Side-chain replacements in a minibinder for a Flavobacteriaceae GIN domain protein

The starting design was a helical minibinder of 88 residues that could not be placed on its target with any confidence. That target was a putative auto-transporter adhesin head GIN domain-containing protein from Flavobacteriaceae. Every structure and binding outcome here came from computation, and none was measured.

Target sequence: MKKYIGFALLGILLISCNTINKKEIRELEEFYKVNLVGNIELHLIKGSKHSIEVMSKNFSDNSNLRTEVRNGELYISNKKECGFCKNPKYIIYLNHSGISNLILTGTISLSSDDKINQKDLVISGVGVISGNLKVSVNNLKFDFNGISNLTVSGYADTSNLKINGIGIINTANLETNRNKKVSEGISLIYK

Starting binder sequence: ERRRISPEELFKRFVKRMYKRFKRRGGKNSASFKIFKALYFQFNDDDDDFEEAMGEITPEMLQEFMKSKEAQFFAEEFLKMLERYRRR

A model of the two together, with the target as the first chain:
């Protein structure tokens, strides 16, 4: 009987660990475009799956983050504002098989742990974006309104970097054949 | 009839609000204030004042701004405004 009591205690411990540390994972339909709105730390993971892992730092309200795929475009946003609540920060690991478009609105920290390997990559949006991006593409287009602080590395045959507002984009480790920089407002694009 | 404010138009309104806030706080010679001033004129399509304001901004000032508490506050306040707009 004491042996079985030990199993029960182990089971309780496992349940407690799962509840506290459980991440919400959602399977997604295939997508190649992402439209993201919110306060988000986005990690892009290249693979064969289409899924999203959602975490929140303040008593995980992961169910308030809406994810929906329509016509190859993944929409990510908050379902509903609760008036006086803080805008929660979400940490997202997005498993994708290839992304050609990122439309980012709000405050976004971007990390491509794997090199984004695409024919074309367009990153656009409004708000505040920071982070790093590793690419291997033919055409890279970056078109942002607001505040940008990015490091872009890898290879782009053609690079078109447009900033409206305030920005620092470090491209010292980005190899290009044709680099067209278009900057409006207050920006520094490092080579 | 007002329908929807695009995220870009919301950002323009936010910039105007933040410029007025930083102007009231003083520190009119600070790097952050000079940068917000230039940003305000850019989004008000005031090209002459924008060019003059840009003349006072150095690369070092921009780098300092990007690491500043003012830039962080700017990002946090924009999120608050974005959330209030999306409540509708």
């Amino acid at each position: 009987m004491k042996k079985y009591i030990g199993f029960a205690l182990l089971g309780i411990l496992l349940i407690s660990c799962n509840t506290i540390n459980k991440k919400e994972i959602r399977e997604l339909e295939e997508f190649y475009k992402v439209n993201l709105v919110g306060n988000i730390e986005l990690h892009l993971i290249k693979g064969s799956k289409h899924s999203i892992e959602v975490m929140s730092k303040n008593f995980s309200d992961n169910s308030n983050l809406r994810t929906e795929v329509r016509n190859g475009e993944l929409y990510i946003s908050n379902k509903k504002e609760c008036g006086f609540c803080k805008n929660p920060k979400y940490i997202i690991y997005l498993n994708h098989s290839g992304i050609s478009n990122l439309i980012l609105t709000g405050t976004i920290s971007l990390s491509s742990d794997d090199k984004i390997n695409q024919k074309d990559l367009v990153i656009s949006g409004v708000g505040v974006i920071s982070g790093n991006l590793k690419v291997s593409v033919n055409n890279l287009k970056f078109d942002f309104n607001g505040i940008s602080n990015l490091t872009v590395s890898g290879y782009a045959d053609t690079s078109n970097l447009k900033i409206n507002g305030i920005g620092i984009i470090n491209t010292a480790n980005l190899e290009t054949n044709r680099n067209k920089k278009v900057s409006e407002g207050i920006s520094l694009i490092y080579k | 009839e007002r329908r929807r404010i695009s995220p870009e138009e919301l950002f323009k309104r936010f910039v105007k609000r933040m410029y007025k806030r930083f102007k009231r706080r003083g520190g009119k010679n600070s790097a952050s204030f000079k940068i917000f001033k230039a940003l305000y004129f850019q989004f008000n399509d005031d090209d002459d004042d924008f060019e003059e304001a840009m003349g006072e901004i150095t690369p070092e000032m921009l780098q300092e701004f990007m690491k500043s508490k003012e830039a962080q506050f700017f990002a946090e306040e924009f999120l608050k405004m974005l959330e209030r707009y999306r409540r509708r």

Each design was built on the best one so far, called the template, and compared with it. All replacements were in the binder.

As a result of Phe74Met + Glu83Ser, both in helix 5, predicted affinity was essentially neither gained nor lost. The binder did take up a definite position, with Met74 against the target's Val128 and Ser83 just grazing its Glu81. Those contacts brought no clear advantage, so the starting design remained the template.

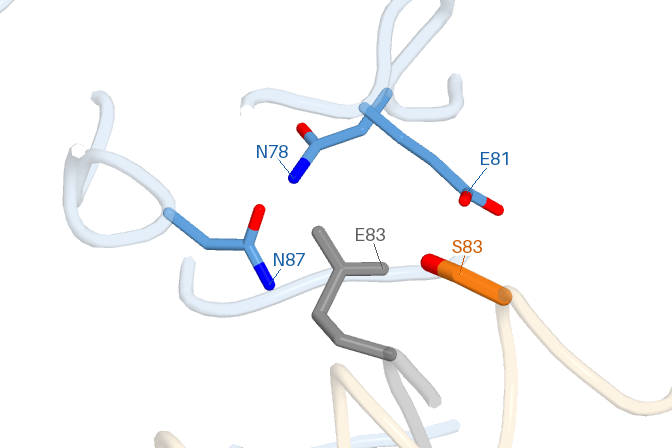
Glu83Ser with target Asn78, Glu81 and Asn87, showing the old side chain in gray, the new one in orange and the target's residues in blue. Dashes in these pictures mark polar contacts in a single prediction; the description keeps to bonds found in a majority of the models.

In the Pro7Trp + Gln42Ser variant, altered in helices 1 and 2, predicted recognition of the target was poorer. Neither this design nor the template could be placed reliably, so there were no contacts to explain the drop or pin it on either replacement.

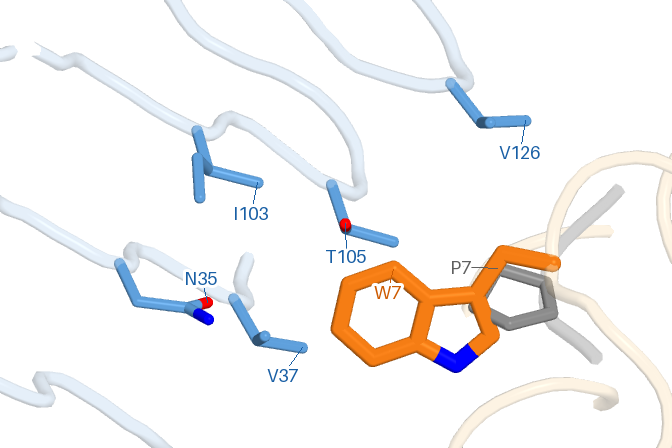
Pro7Trp with target Val37, Ile103, Thr105 and Val126.

Phe74Tyr + Arg86Asn, in helix 5, was predicted to make the binder stick less tightly. The pair added a hydroxyl to a ring and removed a positive charge, but the binder's position was still uncertain and the cause stayed unknown.

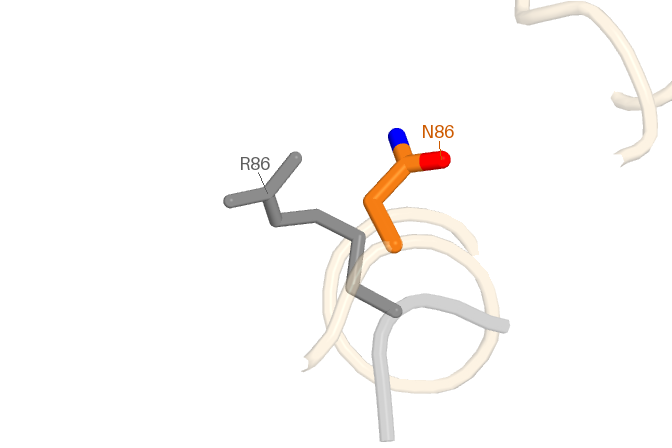
Arg86Asn, with the old binder laid onto the new pose and no target residue near enough to draw.

With Glu83Leu alone, a great deal of predicted affinity was gained. The previously unsettled binder took up a defined position, with Leu83 of helix 5 resting against the target's Asn78 and Glu81. A glutamate there may have been repelled by Glu81. Serine had also removed the charge without a clear gain, though in company with Phe74Met, which suggested that leucine's larger nonpolar surface mattered too. This design became the template.

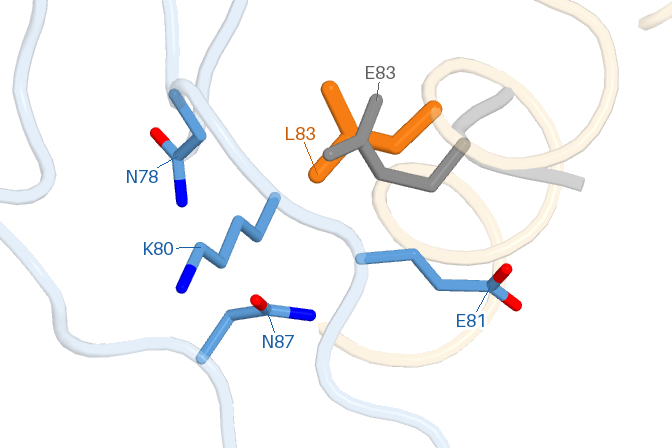
Glu83Leu with target Asn78, Lys80, Glu81 and Asn87, the old binder laid onto the new pose.

In the Phe43Tyr variant, modelled recognition was better. The phenylalanine in helix 2 had only brushed the target's Asn164, whereas tyrosine formed a hydrogen bond to that residue's backbone. Keeping the ring while adding a hydroxyl within reach of a partner probably explained the gain. Elsewhere, binder Pro59 met target Ile189, and binder Arg86 lost a hydrogen bond to the backbone of target Lys79. Tyr43 joined Leu83 in the template.

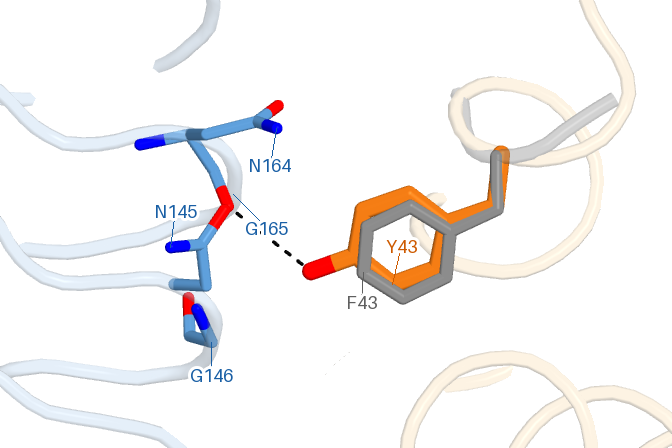
Phe43Tyr with target Asn145, Gly146, Asn164 and Gly165.

Put simply, Leu39Tyr made the binder stick far less tightly in the prediction. Leu39, in helix 2, had nestled against the target's Ile147, Gly165 and Ile166, and with tyrosine the binder no longer had a dependable position. That nonpolar patch probably had little room for a large ring with a polar tip.

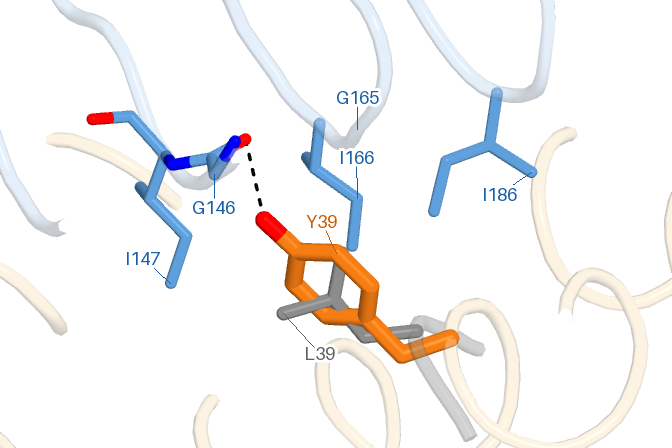
Leu39Tyr with target Ile147, Gly165 and Ile166.

As a result of Leu62Lys, much of the predicted affinity was lost. Leu62, in helix 4, had lain against the target's Asn149, Gly167 and Ile168, while the lysine design could not be confidently placed. Burying a charge on this largely nonpolar surface was the likely cost.

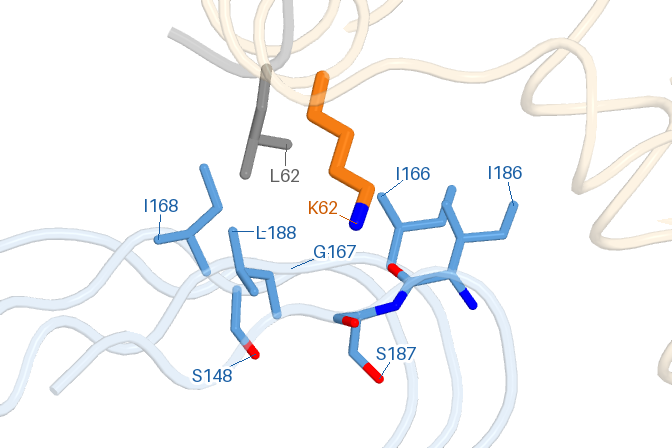
Leu62Lys with target Ile166, Gly167, Ile168 and Leu188.

With Leu62Phe at the same position, predicted recognition was far poorer. The ring kept leucine's partners and also reached the target's Ile147, Ser148 and Ile166. Binder Phe74 and Arg86 gained contacts too, but binder Ile35, Gln42 and Pro59 came away from target Ile147, Gly165 and Ile168, respectively. The bulkier side chain seemed to win its extra contacts at the expense of the surrounding fit.

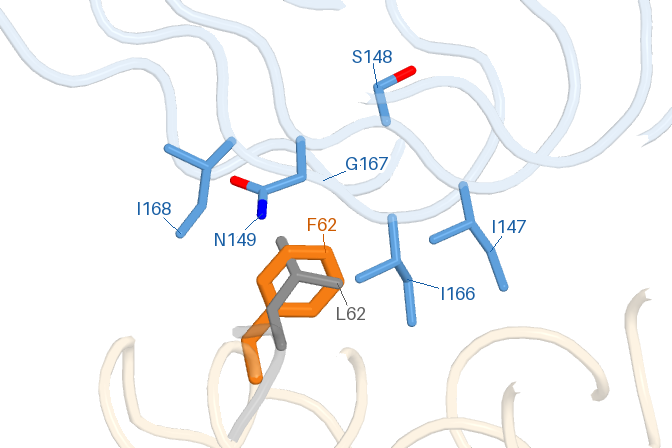
Leu62Phe with target Ile147, Ser148, Asn149, Ile166, Gly167 and Ile168.

Arg84Phe was predicted to make the binder hold on far less tightly. Arg84, in helix 5, had leaned on the target's Glu81 and formed a salt bridge with it, whereas phenylalanine found no lasting partner. The hydrogen bonds from binder Gln42 and Tyr43 to target Asn164 also disappeared, suggesting that the charge pair helped keep the wider interface aligned.

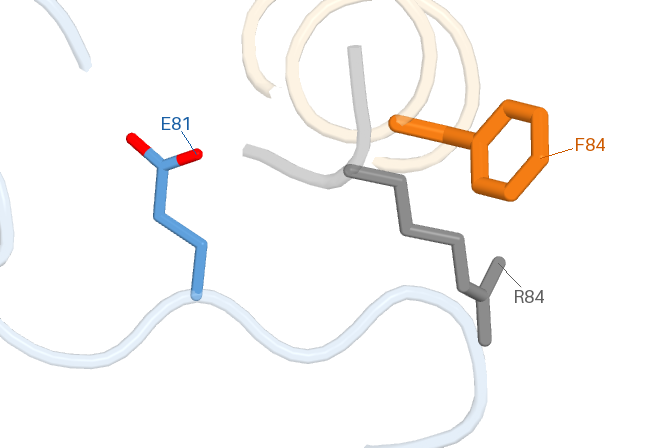
Arg84Phe with target Glu81.

Following Arg86Leu, also in helix 5, computed affinity fell sharply. Arg86 had no stable target contact in the template, and leucine only skimmed the target's Val37 and Thr105. However, the whole binder shifted. It made new contacts with target Ile166, Ile168 and Ile186, while its Glu8, Ile35 and Gln42 lost interactions with target Asn145, Ile147 and Asn164. The shift may have caused the loss, which the local contacts did not explain.

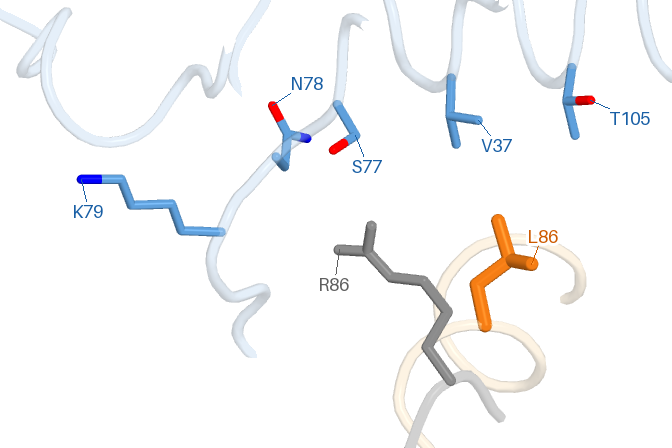
Arg86Leu with target Val37, Ser77, Asn78, Lys79 and Thr105.

In the Arg87Ser variant, predicted recognition was intact. Neither side chain at this loop position beyond helix 5 held a steady contact with the target, which probably explained the tolerance. Binder Arg86 came near the like-charged target Arg66, and binder Gln42 slipped off target Gly165, with little net effect. The template stayed as it was.

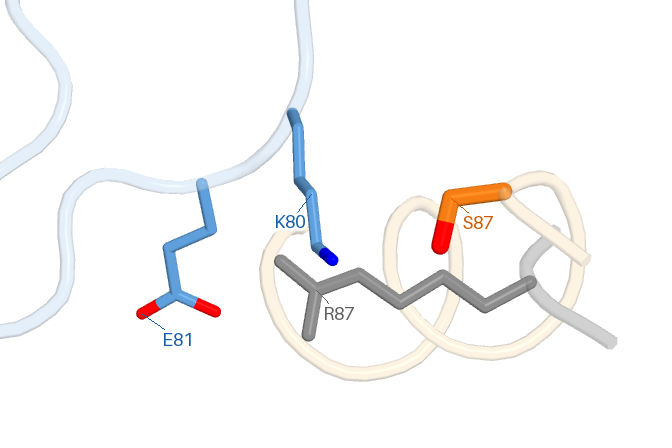
Arg87Ser with target Lys80 and Glu81.

Glu76Met made the modelled binder stick far less tightly. Glu76, in helix 5, had sat against Lys86 and Asn87 in a target loop, and with methionine no reliable arrangement emerged. A carboxylate can accept hydrogen bonds and complement a nearby lysine, so it probably suited this polar loop in a way that methionine could not.

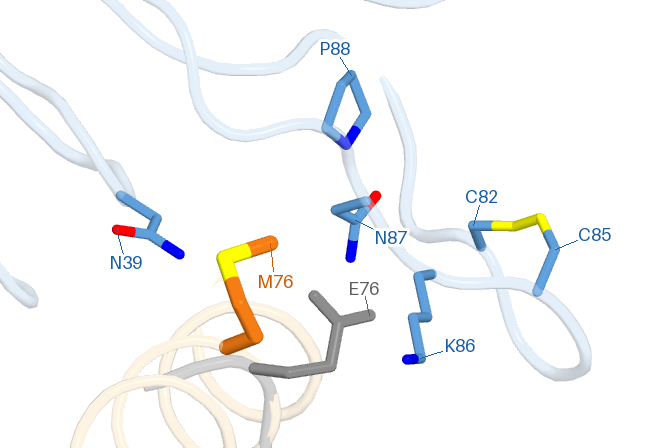
Glu76Met with target Asn39, Cys85, Lys86 and Asn87, the variant laid onto the template's pose.

As a result of Phe11Tyr, in helix 1, predicted affinity dropped steeply. Phe11 had covered the target's Val126, Gly127 and Gly146, and tyrosine lost touch with Gly127. Packing was reshuffled elsewhere, with binder Ile35 moving from target Ile147 to Ile166 and binder Pro59 leaving target Ile168 and Ile189. Glycines leave a flat surface for a ring to lie on, and the added hydroxyl, which showed no hydrogen bond here, may have spoiled that fit.

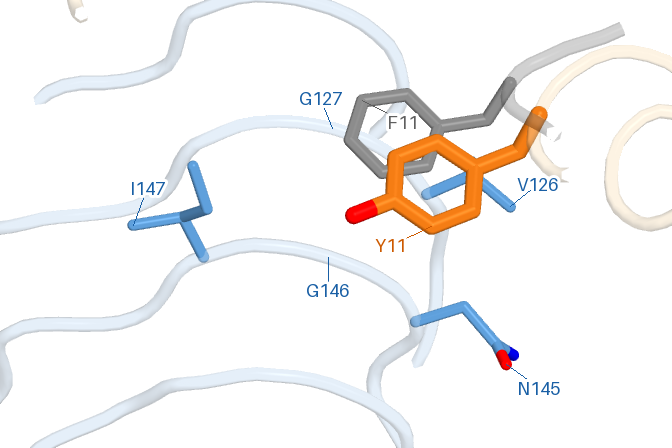
Phe11Tyr with target Val126, Gly127 and Gly146.

In the Gln42Leu + Asn44Lys variant, with both replacements in helix 2, predicted recognition was better. Leu42 gave up glutamine's hydrogen bond to the target's Asn164 but still lay against its Gly165, while position 44 had no consistent partner before or after. Binder Pro59 and Leu62 lost contact with target Ile189 and Asn149, respectively. Leucine may have suited the glycine surface, and both new residues generally favor helices, but neither was tested alone. The pair was carried into the template.

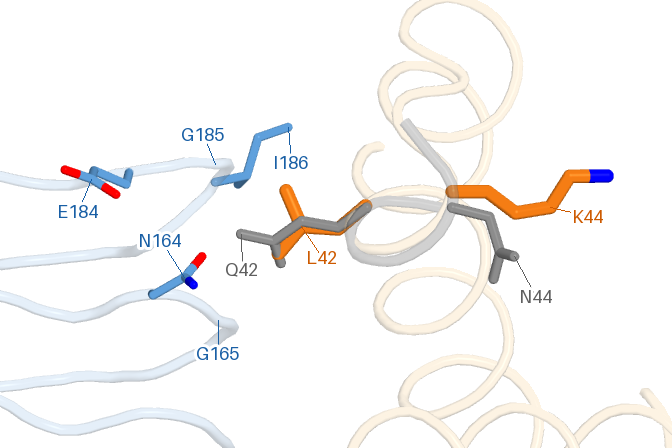
Gln42Leu + Asn44Lys with target Asn164, Gly165, Glu184, Gly185 and Ile186.

Met54Lys left the binder predicted to stick about as before. Met54, in helix 3, had touched the target's Ile166, and lysine made no lasting contact in its place. That contact was apparently dispensable, perhaps because it lay where a lysine could turn toward water. The template kept methionine.

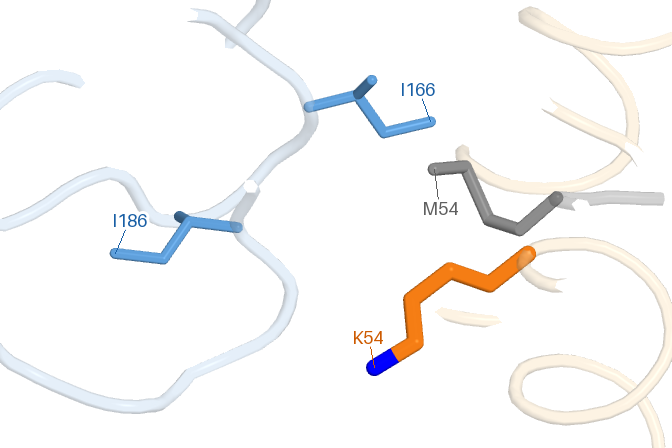
Met54Lys with target Ile166 and Ile186.

With Leu62Met + Phe78Leu, in helices 4 and 5, a large amount of predicted affinity was lost. Met62 kept the target's Ile168 but traded Gly167 for Ile166, Ile186 and Leu188. Leu78 met target Gly127, whereas phenylalanine had covered Gly106. Among other changes, binder Glu8 and Phe11 lost target Val126 and Gly127, respectively. Altered side-chain shapes probably disturbed the fit over the glycines, though the blame could not be divided between the replacements.

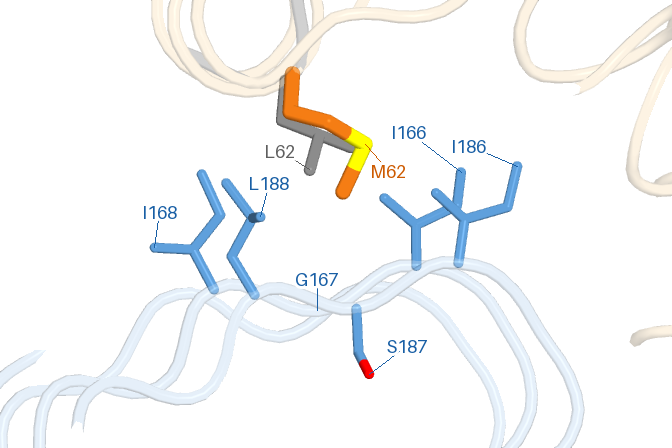
Leu62Met with target Ile166, Gly167, Ile168, Ile186 and Leu188, the old binder laid onto the new pose.

The best design overall was therefore Gln42Leu + Phe43Tyr + Asn44Lys + Glu83Leu. It was predicted to bind far better than the starting design, and its interface was modelled with confidence.

Final binder sequence: ERRRISPEELFKRFVKRMYKRFKRRGGKNSASFKIFKALYFLYKDDDDDFEEAMGEITPEMLQEFMKSKEAQFFAEEFLKMLLRYRRR

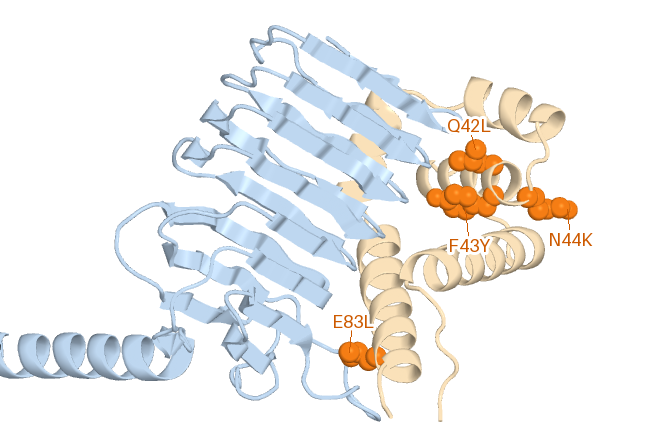
The whole final complex, with the target in pale blue, the binder in pale orange and the side chains that differ from the start as orange spheres.

Against this target, the predictions favored closely fitted nonpolar side chains over a face rich in glycine, valine and isoleucine. The binder's Phe11 lay on target Val126, Gly127 and Gly146, its Leu39 on Ile147, Gly165 and Ile166, and its Leu62 on Gly167 and Ile168. Nearby, they favored tyrosine at binder position 43, bonded to the backbone of target Asn164, along with Leu42 and Lys44 as a pair.

Along helix 5, they favored a mixture suited to more polar surroundings: leucine at 83 against target Asn78 and Glu81, arginine at 84 for the salt bridge to Glu81, and glutamate at 76 beside target Lys86 and Asn87. In the final model, binder Glu76 hydrogen-bonded to Asn87, and binder Arg86 to target Ser77 and the backbone of Asn78.

The predictions tolerated the replacements tried at binder positions 54 and 87. They argued against extra bulk or polarity at 11, 39 and 62, and against swapping the charged residues at 76, 84 and 86 for nonpolar ones.